The target is the co-chaperonin GroES, from Bacteria candidate phyla.

Target sequence: MAKSDKTRLSQIQPAAGYLFIEPDDQPTQTSSGIYLPDSAKGDKPQEGKVLAVGDDDVTDSGAKKKAPAKKNDKVIYKKWGGNEVKIDNKEYLFVKFEDILAVIS

Starting minibinder: GARARVKRYEKKFDAFTKQRANALANLAEAGGDDKAIKEIIRYSERQIAMNARIIARKRVELAALIAAAGDPDAQ

Predicted complex (target, then binder):
């Protein structure tokens, strides 16, 4: 079974209403190797690449809420704590459709 | 209302249960040894557990509202 981790990440089916995102979270590759311990990152919009898209979200009224982006789109999203998955010292995120602020493609 | 909030967390619980099941299937196809998929399974399990605790708490709160108000169907 020789699939790479990145290939398998794109095959994961996120929970309905979620996108799986690879953050573009290095401001540059300069002094940012030193992180402030509890920076206010959770408040700031961030950029990332969509790796996988969950099924449509169905509201309590039965309406379908469609994904605001597709696989391989670059997005701006609002980050909340607790949705991180750390793989090999890199954090990936499951982000709700409603937290996507813009699609940059 | 209170009953709708319980349903919202039940829906999240179910969604992450499905995510975990998909990830387990992918892990099996990888021969049972894929570190990245294992981390996604752990994340899904954390979400399932967190939502289960919230559901349990919200059900107790709903039952207390019904008992106090005599309301058979909290809005």
């Amino acid at each position: 079974m020789a699939k790479s981790d990145k290939t398998r990440l794109s095959q994961i089916q996120p929970a309905a209403g979620y996108l799986f995102i690879e953050p573009d979270d290095q401001p540059t590759q300069t002094s940012s190797g030193i992180y402030l311990p509890d920076s206010a990152k959770g408040d700031k919009p961030q950029e990332g690449k969509v790796l996988a898209v969950g099924d449509d979200d169905v509201t309590d009224s039965g309406a379908k809420k469609k994904a605001p982006a597709k696989k391989n789109d670059k997005v701006i999203y609002k980050k909340w704590g607790g949705n991180e998955v750390k793989i090999d010292n890199k954090e990936y995120l499951f982000v709700k459709f409603e937290d996507i602020l813009a699609v940059i493609s | 209302g209170a009953r709708a909030r319980v349903k919202r967390y039940e829906k999240k619980f179910d969604a992450f249960t499905k995510q975990r099941a998909n990830a387990l299937a992918n892990l099996a196809e990888a021969g049972g040894d894929d570190k990245a998929i294992k981390e996604i399974i752990r994340y899904s399990e954390r979400q399932i557990a967190m939502n289960a605790r919230i559901i349990a708490r919200k059900r107790v709160e709903l039952a207390a509202l019904i008992a106090a108000a005599g309301d058979p169907d909290a809005q």

Every structure and binding effect here is predicted by computation, not measured.

Step 1. Gain, loss or no change from K12M?

Result: a large predicted loss. Lys12, on the binder's first helix, sits near the target's Lys96, so removing its positive charge might be expected to ease repulsion. Yet the methionine variant cannot be placed reliably on the target, and the contacts don't explain why. The starting design remains the parent, the best design so far and the basis for the next edit.

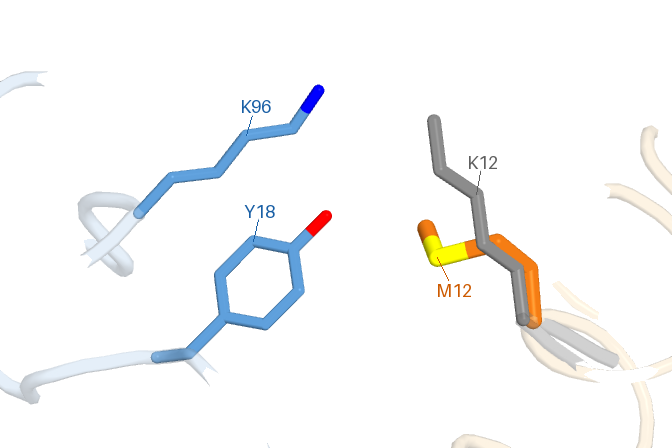
K12M overlaid on the parent's pose near target Tyr18 and Lys96, with the old side chain gray, the new one orange and target residues blue. Each close-up shows one of several predicted models, with close polar atoms joined by dashes; the text goes by what most predictions agree on, which may be fewer bonds.

Step 2. Is N22Q+Q47H likely to strengthen binding?

Result: no, it is predicted to weaken it sharply. Binder Asn22 rests against target Gln13 and hydrogen-bonds to its backbone, while Gln47, on the binder's second helix, bonds to the backbone of target Gly82. The variant has no convincing bound arrangement. Such bonds depend on reach and angle, which either edit could upset.

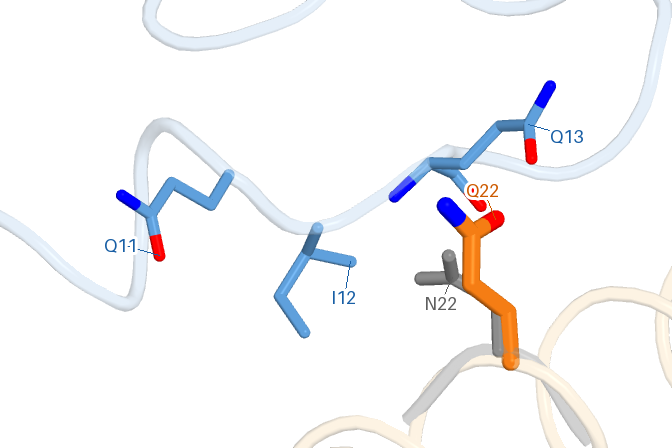
N22Q overlaid on the parent's pose, beside target Gln11, Ile12 and Gln13.

Step 3. Can I make K12V+N22Q without losing binding?

Result: no, predicted binding drops steeply. Valine removes the charge near target Lys96, glutamine lengthens the side chain that meets target Gln13, and the binder's placement becomes uncertain. Both positions figured in earlier losses, so neither edit can take the blame alone.

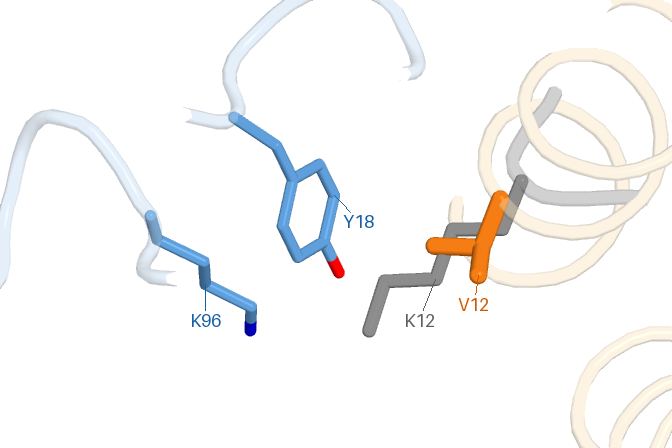
K12V overlaid on the parent's pose, near target Tyr18 and Lys96.

Step 4. What does K11R mean for binding?

Result: enhanced binding is predicted. Lys11, on the binder's first helix, forms a salt bridge with target Asp57 and a hydrogen bond to the backbone of target Val58. Arginine keeps that bond, lies against Val58 and pairs with target Asp60 instead. Its longer reach and broad charged tip may suit this acidic patch well enough to outweigh the loss of binder Gln47's bond to target Gly82. K11R is carried forward.

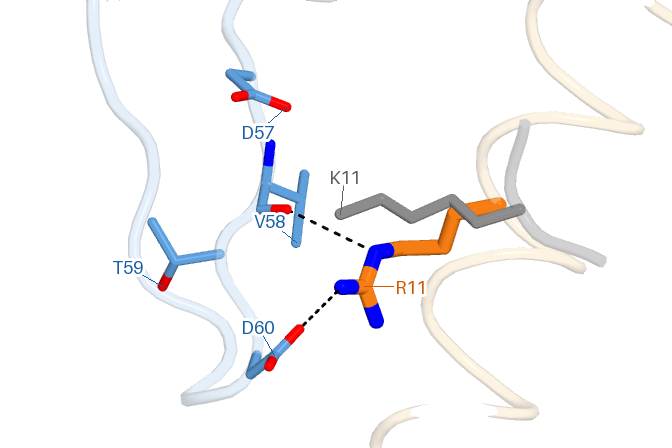
K11R with target Asp57, Val58, Thr59 and Asp60.

Step 5. Is N26F harmful or helpful to the complex?

Result: harmful, as modelled. In the parent's first helix, Asn26 touches target Ile12 and hydrogen-bonds to the backbone of target Gln11. Phenylalanine contacts both but cannot make the bond, and binder Tyr43 also loses its hydrogen bond to target Asn83. The rigid ring may nudge the binder out of position.

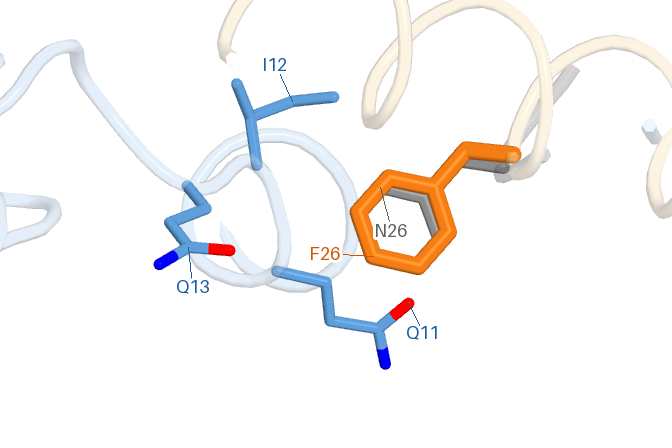
N26F with target Gln11, Ile12 and Gln13.

Step 6. Gain, loss or no change from N26M?

Result: no real change in predicted binding. Methionine also trades the backbone bond for packing against target Gln11 and Ile12, but binder Tyr43 keeps its hydrogen bond. A flexible chain perhaps fits here more easily than a ring. The parent keeps Asn26.

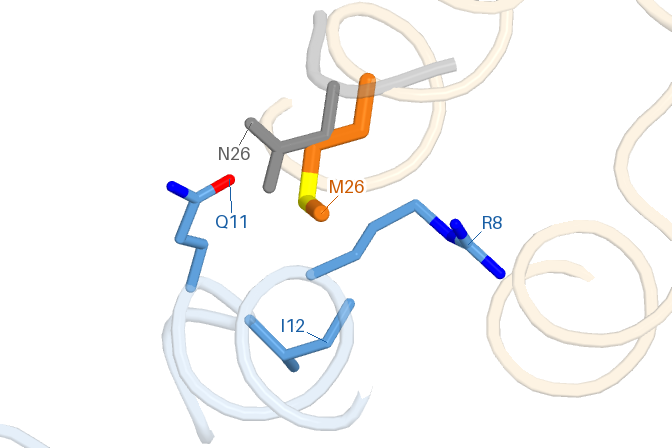
N26M with target Arg8, Gln11 and Ile12.

Step 7. Is Y43M likely to strengthen binding?

Result: no, far weaker binding is expected. Tyr43, on the binder's second helix, lies against target Asn83, Val85 and Phe94 and hydrogen-bonds to Asn83. With methionine, no dependable complex emerges. This partly greasy, partly polar site probably suits tyrosine's combination of a flat ring and a hydroxyl.

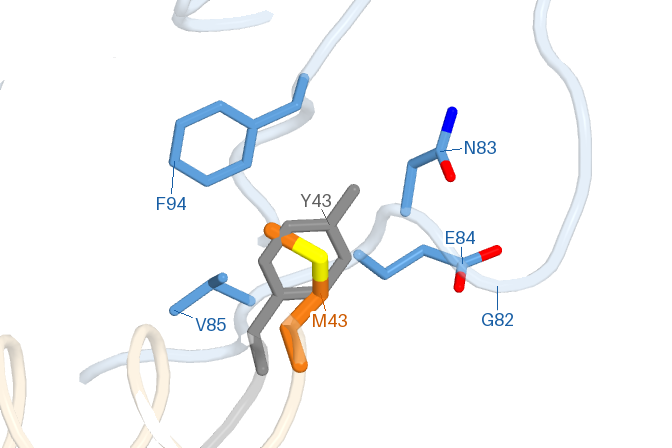
Y43M with target Asn83, Val85, Phe94 and nearby residues.

Step 8. Can I make R11K+N22Q without losing binding?

Result: no, computed binding falls a long way. The pair removes the binder arginine that engages target Val58 and Asp60 and lengthens the amide facing target Gln13, leaving the pose unresolved. Every variant carrying N22Q has fared badly, which casts suspicion on it, but each comparison includes another edit.

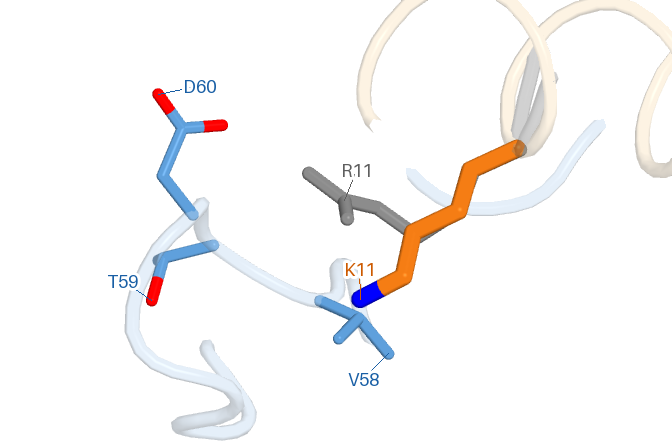
R11K overlaid on the parent's pose, near target Val58, Thr59 and Asp60.

Step 9. What does D34Y mean for binding?

Result: greatly reduced binding is predicted. Asp34, in a binder loop, nestles against the target's Arg8 and forms a salt bridge with it. The tyrosine variant finds no trustworthy placement, plausibly because a bulky neutral ring cannot replace that compact charge pairing.

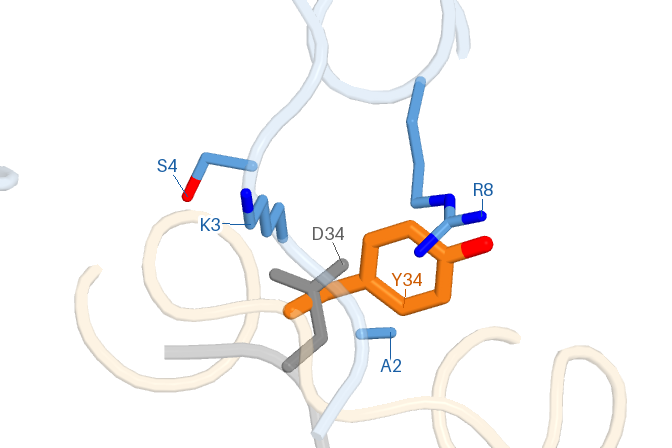
D34Y overlaid on the parent's pose, near target Ala2, Lys3, Ser4 and Arg8.

Step 10. Is K35R harmful or helpful to the complex?

Result: neither; the prediction is roughly neutral. Lys35, on the binder's second helix, only grazes target Asp88, whereas arginine forms a salt bridge with it. The pairing may do little more than repay the cost of drawing the charges away from water. The edit is not kept.

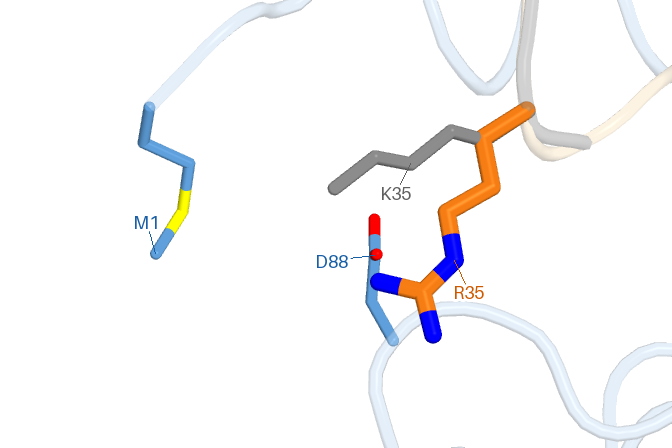
K35R with target Met1 and Asp88.

Step 11. Gain, loss or no change from R8M?

Result: a predicted loss. The binder's own Arg8, on the first helix, forms a salt bridge with target Asp60, while methionine makes no lasting contact with the target. This acidic spot seems to reward positive charge even with binder Arg11 already there.

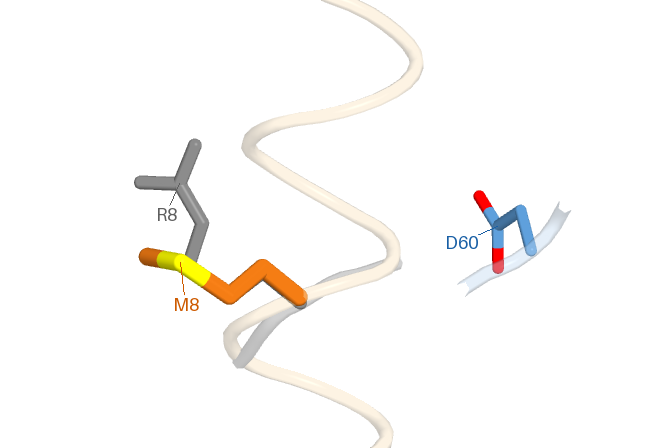
R8M with target Asp60.

Step 12. Is N26M+A69G likely to strengthen binding?

Result: yes, stronger binding is predicted. Binder Met26 gives up the backbone bond to target Gln11 and packs against target Arg8, Gln11 and Ile12. Position 69, in a binder loop, has no persistent target contact as alanine or glycine. Since N26M alone was neutral, A69G appears to matter, by itself or in combination, though the contacts don't show how. Both edits join the parent.

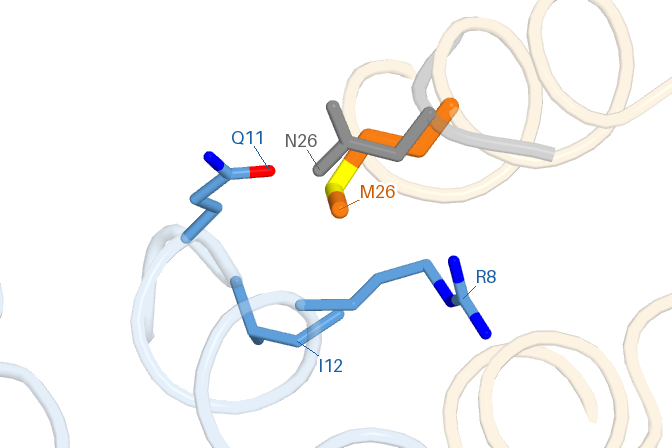
N26M with target Arg8, Gln11 and Ile12.

Step 13. Can I make I40L without losing binding?

Result: no, a large drop is predicted. Ile40, on the binder's second helix, fits among the target's hydrophobic Ile12, Phe20, Val85 and Phe94. Leucine is the same size but branches farther from the backbone, and the variant has no well-defined pose. Shape apparently matters here as well as greasiness.

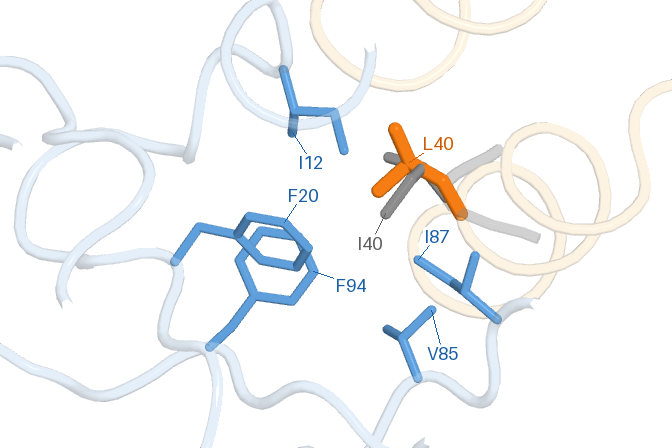
I40L with target Ile12, Phe20, Val85, Ile87 and Phe94.

Step 14. What does Q19R mean for binding?

Result: much reduced binding, by prediction. Gln19, on the binder's first helix, sits against target Pro14, Ala15 and Phe94 and hydrogen-bonds to the backbone of that alanine. Arginine leaves the docking in doubt, probably because a long, charged side chain is hard to bury against this nonpolar surface.

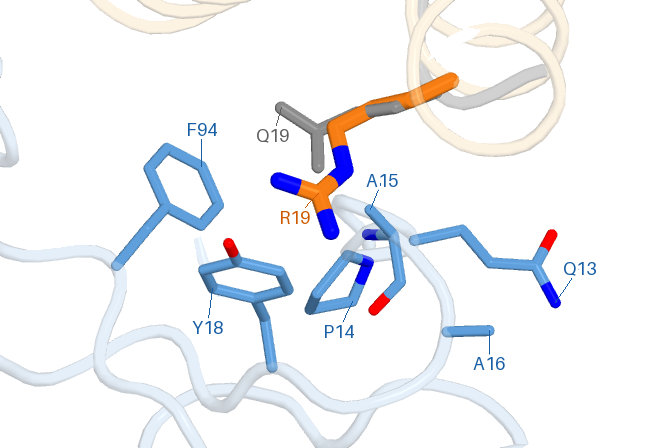
Q19R overlaid on the parent's pose, near target Pro14, Ala15, Phe94 and their neighbors.

Step 15. Is K12T+N22D harmful or helpful to the complex?

Result: harmful, in the prediction. Binder Thr12 removes the like charge near target Lys96 but only brushes target Tyr18. Binder Asp22 hardly meets target Gln13, where asparagine packed, and binder Arg8 loses its salt bridge to target Asp60. The interface seems to loosen, though the two edits' effects cannot be separated.

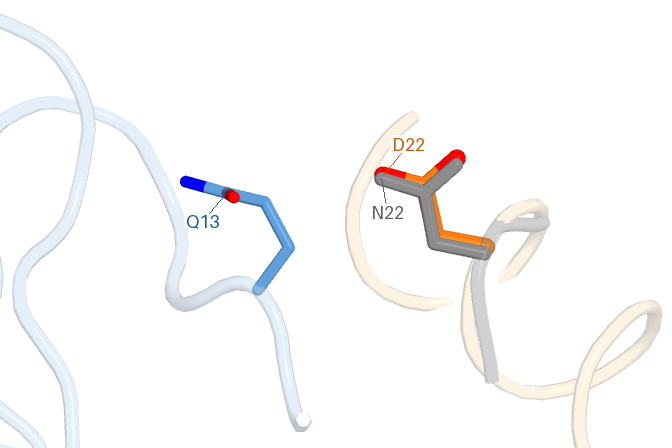
N22D with target Gln13.

Step 16. Gain, loss or no change from Q19M?

Result: a predicted gain. Methionine keeps glutamine's packing against target Pro14, Ala15 and Phe94 and drops the backbone hydrogen bond. Taken with Q19R, this suggests that the patch values a nonpolar side chain of about glutamine's length more than it values that bond. Q19M is carried forward.

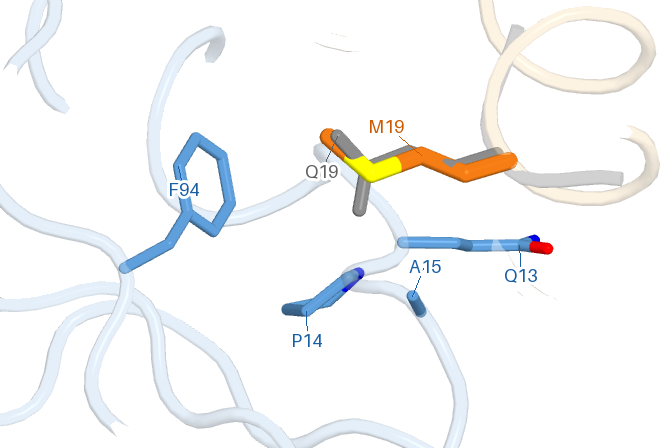
Q19M with target Gln13, Pro14, Ala15 and Phe94.

Step 17. Is K7R likely to strengthen binding?

Result: no, it is predicted to be about neutral. Neither lysine nor arginine at this position on the binder's first helix holds a contact with the target, and the charge is unchanged. The parent keeps Lys7.

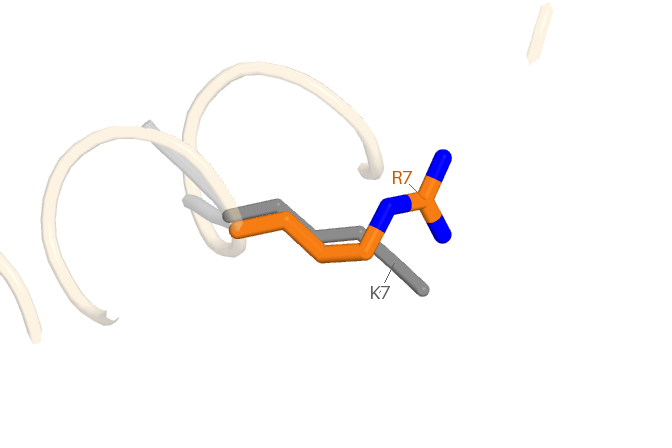
K7R, with no target residue close enough to draw.

The best design in the series carries K11R+Q19M+N26M+A69G, and its predicted binding ranks far above that of the start, with a confidently modelled interface.

Its sequence: GARARVKRYERKFDAFTKMRANALAMLAEAGGDDKAIKEIIRYSERQIAMNARIIARKRVELAALIAAGGDPDAQ

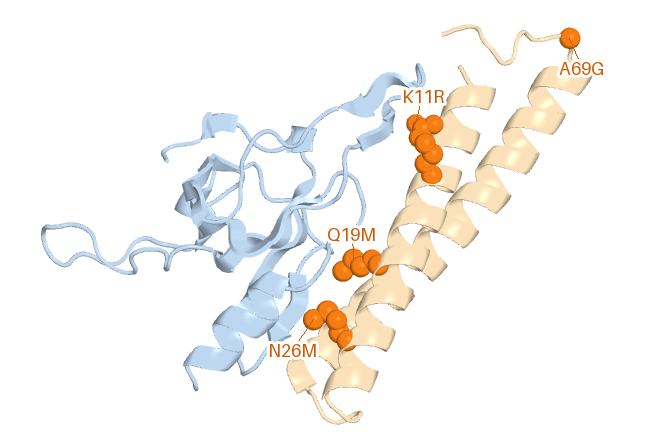
The whole final complex, with the target pale blue, the binder pale orange and the side chains that differ from the start as orange spheres.

So what does GroES want from a binder? The predictions favor well-fitted hydrophobic side chains around the target's Phe94. Binder Met19 covers target Pro14 and Ala15, binder Ile40 meets target Ile12 and Phe20, and binder Tyr43 lies on target Val85 while bonding to target Asn83. At binder position 26, flexible methionine is accepted, though its gain appears only alongside Gly69.

Around that core, they favor complementary charges: binder Arg8 and Arg11 for target Asp60, and binder Asp34 for target Arg8. Binder Lys12 and Asn22 are best left in place, although the role of Lys12 is unexplained and Asn22 is only ever edited with a partner.

The predictions argue against arginine at binder position 19, phenylalanine at 26, even leucine at 40, and giving up the tyrosine at 43 or the charges at 8 and 34. Nor do they reward every polar contact: a new salt bridge at 35 brings no clear benefit, while trading a hydrogen bond for a nonpolar side chain at 19 improves predicted binding.